Designing a minibinder for silkworm juvenile hormone acid O-methyltransferase

The target is juvenile hormone acid O-methyltransferase from Bombyx mori.

Target sequence: MNNADLYRKSNSLQKRDALRCLEEHANKIKWKKIGDRVIDLGCADGSVTDILKVYMPKNYGRLVGCDISEEMVKYANKHHGFGRTSFRVLDIEGDLTADLKQGFDHVFSFYTLHWIRDQERAFRNIFNLLGDEGDCLLLFLGHTPIFDVYRTLSHTEKWHSWLEHVDRFISPYHDNEDPEKEVKKIMERVGFSNIEVQCKTLFYVYDDLDVLKKSVAAINPFNIPKDILEDFLEDYIDVVREMRLLDRCNNNVGESVSIKFNYKVISVYARKLCLSLM

Starting binder sequence: MSKKQEQLDDLAEQLLEAKRNGESSEALERLWDRIYELVKDDEDYDDLWLEFAKMYKEKKDKQ

Modelled complex:
């Protein structure tokens, strides 16, 4: 299995979860009769943006995908940028340009916000992207055992120097016992209304430890030298064993071992209500 | 329709029926896992996820 295949497996999980989120929550979006202005934050290669389009009214006004990576935006425009859909570079943690402020009726984001260090600034920017009576649907990670393993390795003499900044890659909600409350509190402070936050446990299964090892090799964000990467991956697997993430098959003929990762996803629906006639 | 498209169409029907019958979150997650297992190793997985989304949405709209 090559790196492209392993990347596709990881990306496919994100698409599953984005589609599930849309199926469960897109009915909450207050679509206009015509001309909806939609932005997708953290669009990556643009493939999820196409899935999002399935849930939009056919008479939408425009769909903008954005990502901090110029390379991803270029790819997304080439492969998915047609008609009323386009892609641009944007750092959701940065300053919004004037043309984006209040420019959208609906903000979507899938598997992006957990990378952001300044959550309040990100939510404030989402709020400022929305025009009057706009809404948003967001999905991002809370706790995931993958980063528990990296964090464990970062405390060893052997690996700490290569993993020195591990916390920069960990969701700001990773260690939070009540991420629903924390997200709601931030969004209330920003000014969102009708805030609905749901934290669910989902799972992912690796068929065996070799598949897991290859997946880690493909998605590893740290600059571990190639000549010691195999040693790192073996120690990674040892930590997985120690954390008891192994799952046994209830097969009477024999036991097979798979690795089940239970992870937390946080879904958010919220509105920007500028006029109240209460 | 290809064999994989037929399998995805069948899973879309099962998912719609499960939701209609108020089946548990666990039952729905098992269906999503089966869809994922069918798609994850395909060279064209982006097209398959989009195709599934369209199939399911079309079935739901006919309801």

All structures here are computed rather than measured, so every effect on binding is a prediction.

Trial 1. What happens when the mutation K54R puts arginine in place of lysine in the binder's third helix?

Result: By the model, the variant is about as likely to bind as the starting design, which remains the parent, the design on which the next mutation is made. Both side chains are long and positively charged, and both lie against target V54. Elsewhere, binder Y45 gains a hydrogen bond to the backbone of target R8. Binder K40 forms a salt bridge with target D207, but binder D41 also comes near that acid, so attraction and repulsion may offset each other.

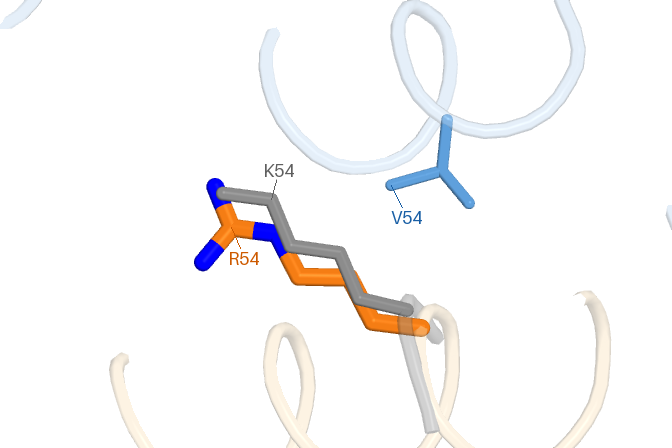
K54R beside target V54, with the old side chain in gray, the new one in orange and the target's residues in blue. In every panel, a dashed line is a polar contact in that particular model; the discussion ignores those that don't recur across predictions.

Trial 2. Does it matter if E43D shortens an acidic side chain in a binder loop?

Result: The predicted chance of binding is essentially unchanged, and the parent stays. E43 only grazes target R8, and D43 has no lasting contact, so little seems to depend on this position. Binder K40 gains a salt bridge with target D207, while binder D46 loses one with target K15 and binder Y45 stops packing against target N11 and S12.

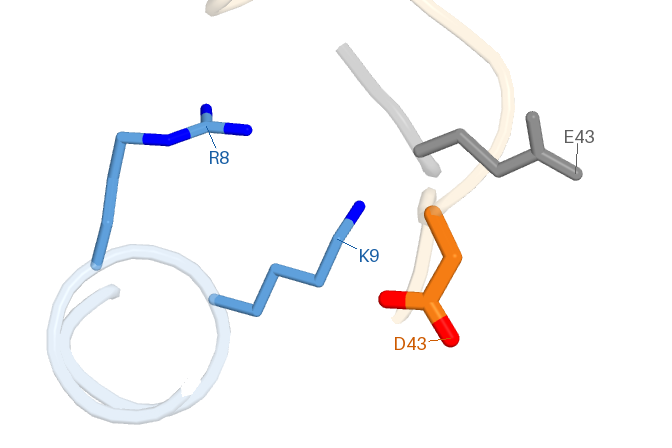
E43D, shown with target R8 and K9.

Trial 3. What does D33W, a large aromatic ring in place of a small acid, do in the binder's second helix?

Result: The model finds this design more likely to bind, and it becomes the parent. D33 touches only target F203, whereas W33 extends along the target strand across F203, Y204 and V205. Binder Y45 also picks up a hydrogen bond to the backbone of target R8. The gain probably comes from the broad indole ring, which can cover aromatic and nonpolar surface that a short, charged aspartate suits poorly.

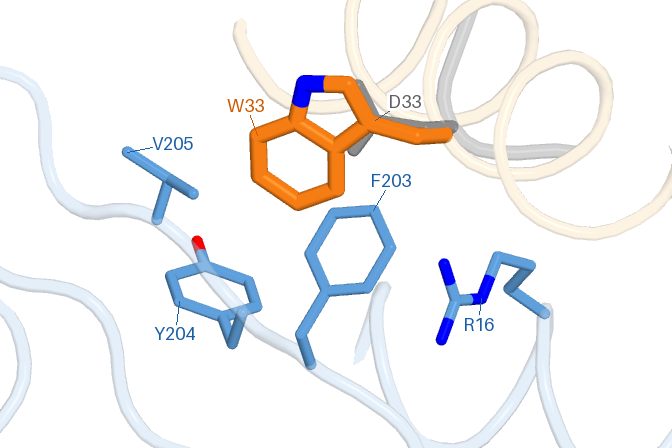
D33W, shown with target R16, F203, Y204 and V205.

Trial 4. With W33 carried forward, how does the binder respond to K57Q in its third helix?

Result: Binding is predicted to be about as likely as before, so K57 is kept. Glutamine preserves the lysine's packing against target V54 and Y55 and adds hydrogen bonds to target E23 and Y55. Such bonds may only replace those the polar groups would make with water, which could explain why they bring no clear benefit.

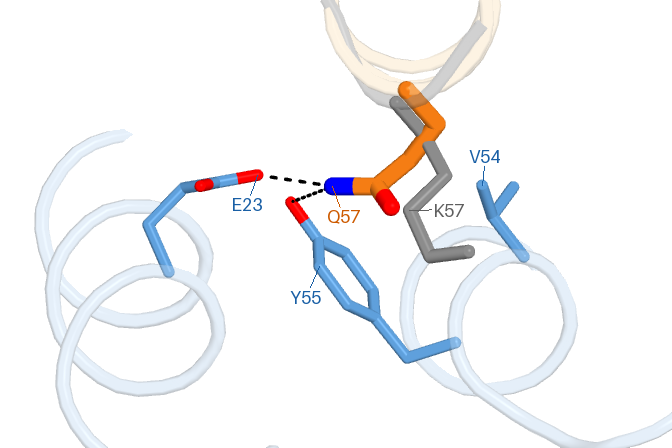
K57Q, with target E23, V54 and Y55.

Trial 5. What if Y36F removes the hydroxyl from a tyrosine in the binder's second helix?

Result: The model sees no real difference in the likelihood of binding, and the parent keeps Y36. Phenylalanine sits against target S12, L13, R16 and Y204 just as tyrosine does, but cannot make the hydrogen bond to Y204. A hydrogen bond from binder Y45 to target N11 also disappears. The ring's packing appears to matter more here than its hydroxyl.

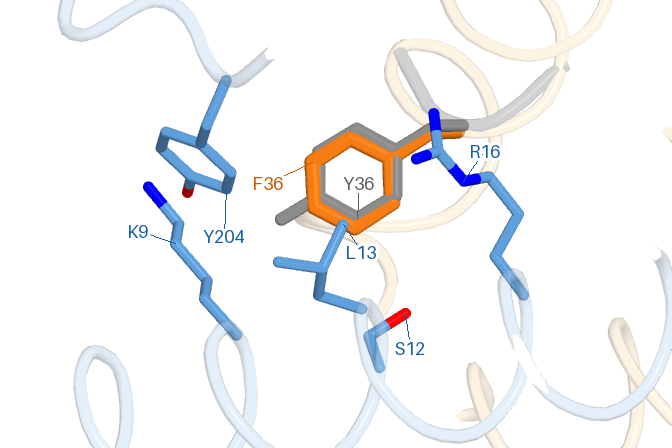
Y36F among target K9, S12, L13, R16 and Y204.

Trial 6. How does K60L, a nonpolar residue in place of a charged one, fare near the end of the binder's third helix?

Result: It leaves the design roughly as likely to bind in the model, and is not adopted. The salt bridge from K60 to target E23 is lost, and leucine finds no stable partner. However, binder K19 now packs against E23 and binder Y56 hydrogen-bonds to it, so these neighbors may compensate. Farther away, binder Y45 loses its hydrogen bond to target N11.

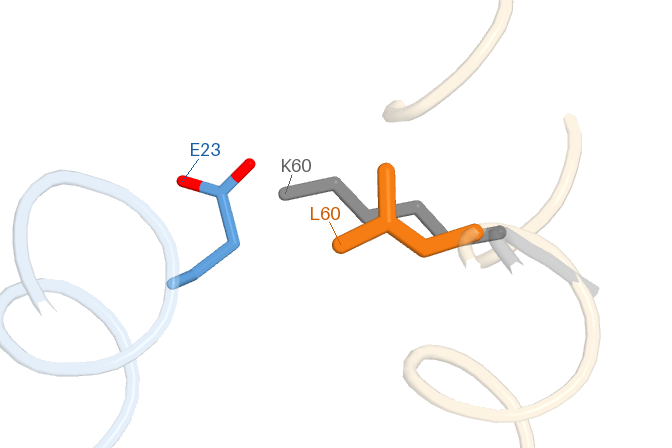
K60L, shown with target E23.

Trial 7. What comes of removing a negative charge from the binder's second helix with E37N?

Result: The modeled prospect of binding holds steady, and the parent is unchanged. E37 lies near another acid, target D207, while N37 has no consistent contact with the target. Binder E29 gains packing against target L202, as does binder K60 against target E23. Removing a like-charge pair can help, but this repulsion may be weak, perhaps because water screens it.

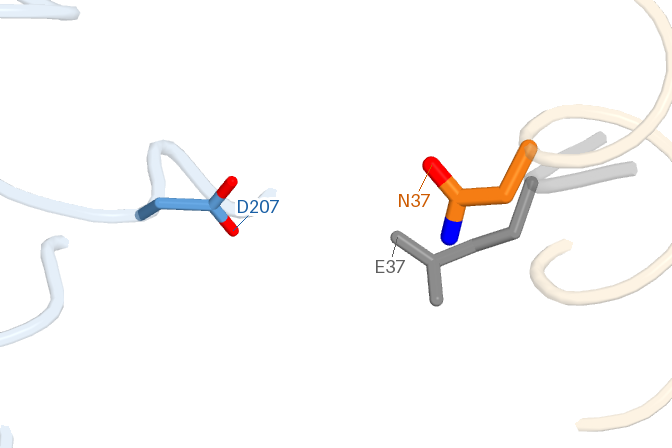
E37N, shown with target D207.

Trial 8. What happens when W32Q exchanges tryptophan for glutamine in the binder's second helix?

Result: The design is far less likely to bind, by the model, and W32 stays. The tryptophan rests along a target helix, against R16, L19, R20 and E23, whereas glutamine merely brushes R16 and R20. Arginine and glutamate have hydrocarbon stems beneath their charged tips, and together with leucine they can form a bed for a flat ring. The smaller, polar glutamine probably leaves that bed uncovered.

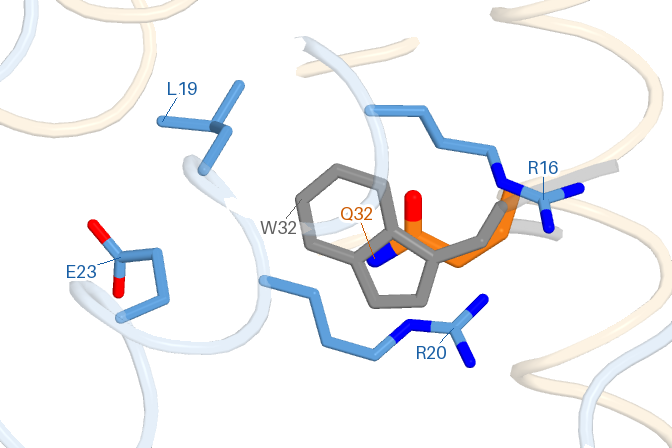
W32Q, with target R16, L19, R20 and E23.

Trial 9. What is the effect of Y56L, which trades an aromatic side chain for an aliphatic one in the binder's third helix?

Result: Binding becomes more likely according to the model, and this design, carrying W33 and L56, is the new parent. Leucine lies against target E23, as tyrosine does. Binder E29 gains contact with target L202, while binder Y45 loses its hydrogen bond to target N11 and binder K57 loses contact with target Y55. These shifts do not explain the improvement. Leucine's strong preference for helices may contribute, but that is conjecture.

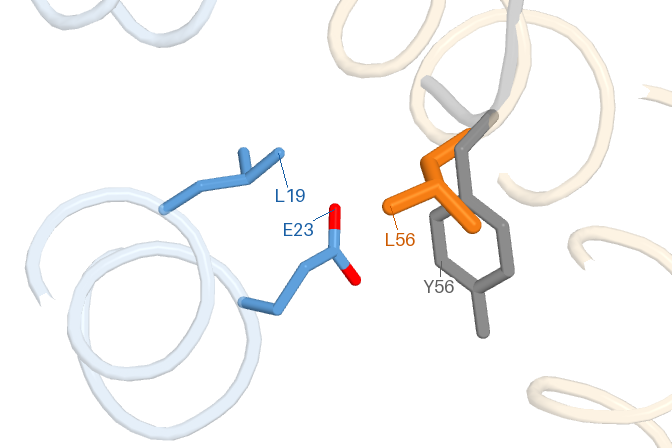
Y56L, shown with target L19 and E23.

Trial 10. On this parent, does K60R, one positive residue for another in the third helix, change anything?

Result: The two designs are predicted to be about equally likely to bind, so K60 remains. Arginine makes the same salt bridge with target E23. Binder W32 gains a backbone hydrogen bond with target R16, and binder K54 loses contact with target V54. Since leucine is also tolerated at position 60 on the earlier parent, this salt bridge seems dispensable.

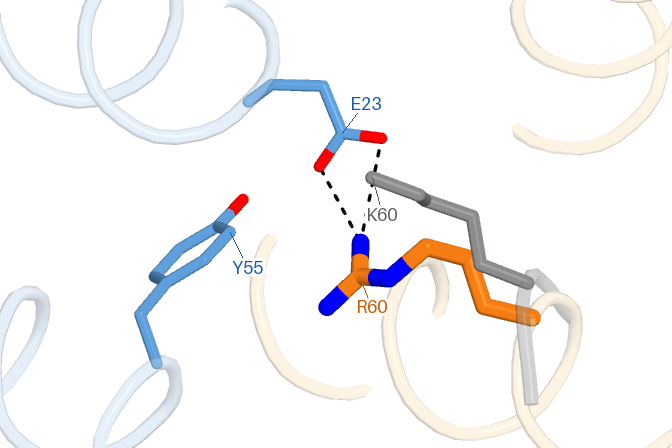
K60R, shown with target E23 and Y55.

Trial 11. What if K54I places a branched, nonpolar side chain in the binder's third helix?

Result: The computed likelihood of binding hardly moves, and the mutation is set aside. Isoleucine meets target V54, just as lysine does, and no other contacts change. The carbon chain of lysine may already supply what little packing this spot offers.

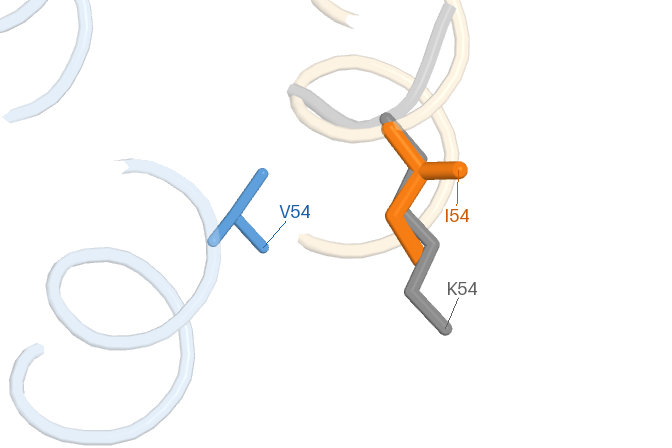
K54I beside target V54.

Trial 12. How does the design fare with W49Q, glutamine for tryptophan in the binder's third helix?

Result: The model rates it less likely to bind, and the parent retains W49. Tryptophan hydrogen-bonds to target S12 and lies against target K15, R16 and L19. Glutamine keeps the S12 bond and the contacts with K15 and R16, and even adds hydrogen bonds to the backbone of S12 and R16, but it no longer reaches L19. Binder A53 also loses touch with target L19, as does binder K54 with target V54. The added polar bonds apparently cannot repay the lost nonpolar packing.

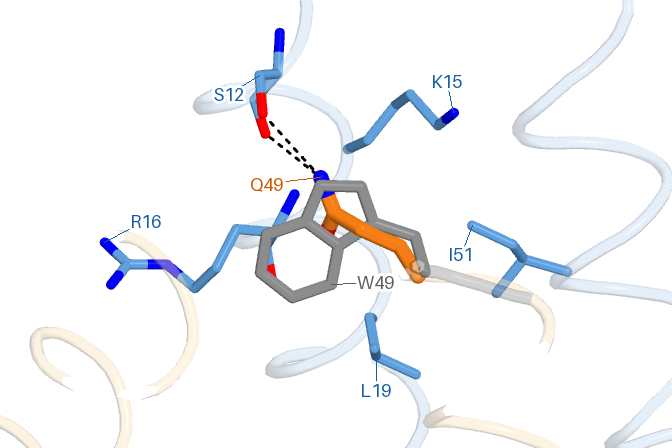
W49Q among target S12, K15, R16, L19 and I51.

Trial 13. What follows from reversing a charge in the binder's second helix with R30E?

Result: By the model, binding is neither clearly more nor less likely, and R30 is kept. The arginine has no persistent target contact, and glutamate only skims target F203, so the position seems peripheral. Other contacts appear without altering the outcome: binder W32 makes a backbone hydrogen bond with target R16, binder Y45 hydrogen-bonds to target N11, and binder D46 leans against target K15.

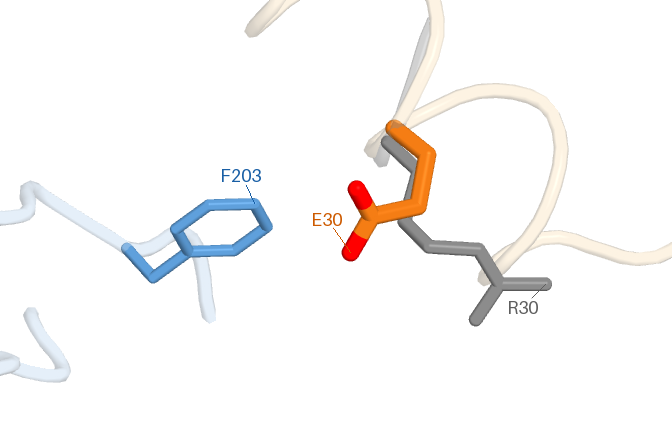
R30E, shown with target F203.

Trial 14. What does A53N, a larger and more polar residue in place of alanine, do in the binder's third helix?

Result: It makes the design much less likely to bind in the model, so A53 stays. In the parent, alanine's methyl group fits against target L19 and V54. The variant cannot be placed on the target with confidence, so its contacts are unknown. A plausible inference is that asparagine crowds a close nonpolar fit or buries an amide without partners, though this trial cannot separate size from polarity.

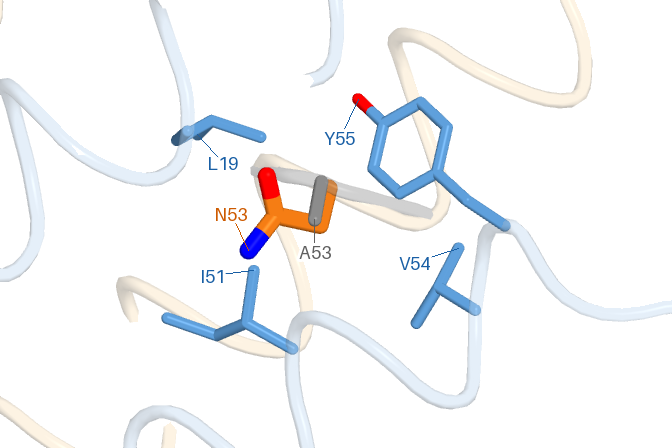
A53N laid onto the parent's pose, with target L19, I51, V54 and Y55.

Trial 15. What happens when K54W brings a tryptophan into the binder's third helix?

Result: The predicted chance of binding stays level with the parent's, and K54 is retained. Despite its size, tryptophan contacts only target V54, like the lysine it replaces. Binder W32 adds a backbone hydrogen bond with target R16, and binder D46 packs against target K15. Lysine, arginine, isoleucine and tryptophan all fare alike here, which suggests a rim position with little extra surface to cover.

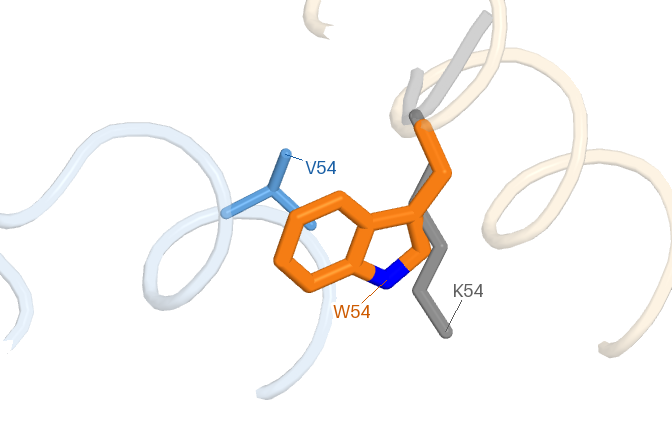
K54W beside target V54.

The best design overall carries D33W and Y56L. By the model it is more likely to bind than the starting design, and its interface is predicted with confidence.

Final binder sequence: MSKKQEQLDDLAEQLLEAKRNGESSEALERLWWRIYELVKDDEDYDDLWLEFAKMLKEKKDKQ

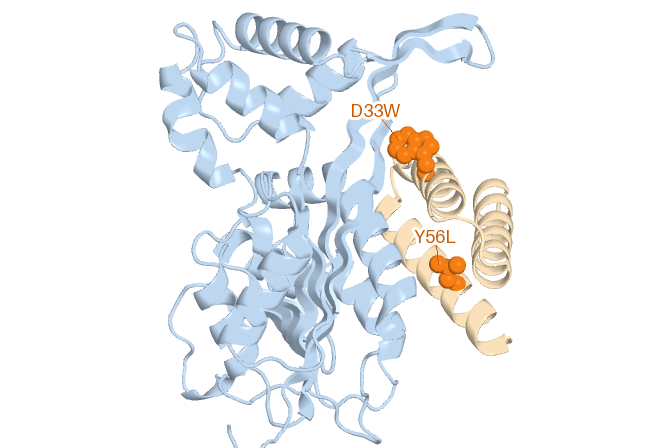
The whole final complex, with the target in pale blue, the binder in pale orange and the side chains from D33W and Y56L as orange spheres.

What does this target want from a binder? The predictions favor close nonpolar packing around target L19, supplied by the binder's second and third helices. That means tryptophan at binder positions 32 and 49, covering L19 and the charged side chains around it, and a small alanine at 53, against target L19 and V54. They also favor tryptophan over aspartate at binder position 33, along the target strand from F203 to V205, and leucine over tyrosine at 56, for reasons the contacts leave open. Either tyrosine or phenylalanine serves at binder position 36.

The predictions argue against glutamine at binder position 49, even with its added hydrogen bonds, and more strongly against glutamine at 32 or asparagine at 53. They are largely indifferent to the mutations tried at binder positions 30, 37, 43, 54, 57 and 60. Overall, they favor fitting the size and nonpolar surface of a side chain to the target over adjusting the surrounding charges and hydrogen bonds.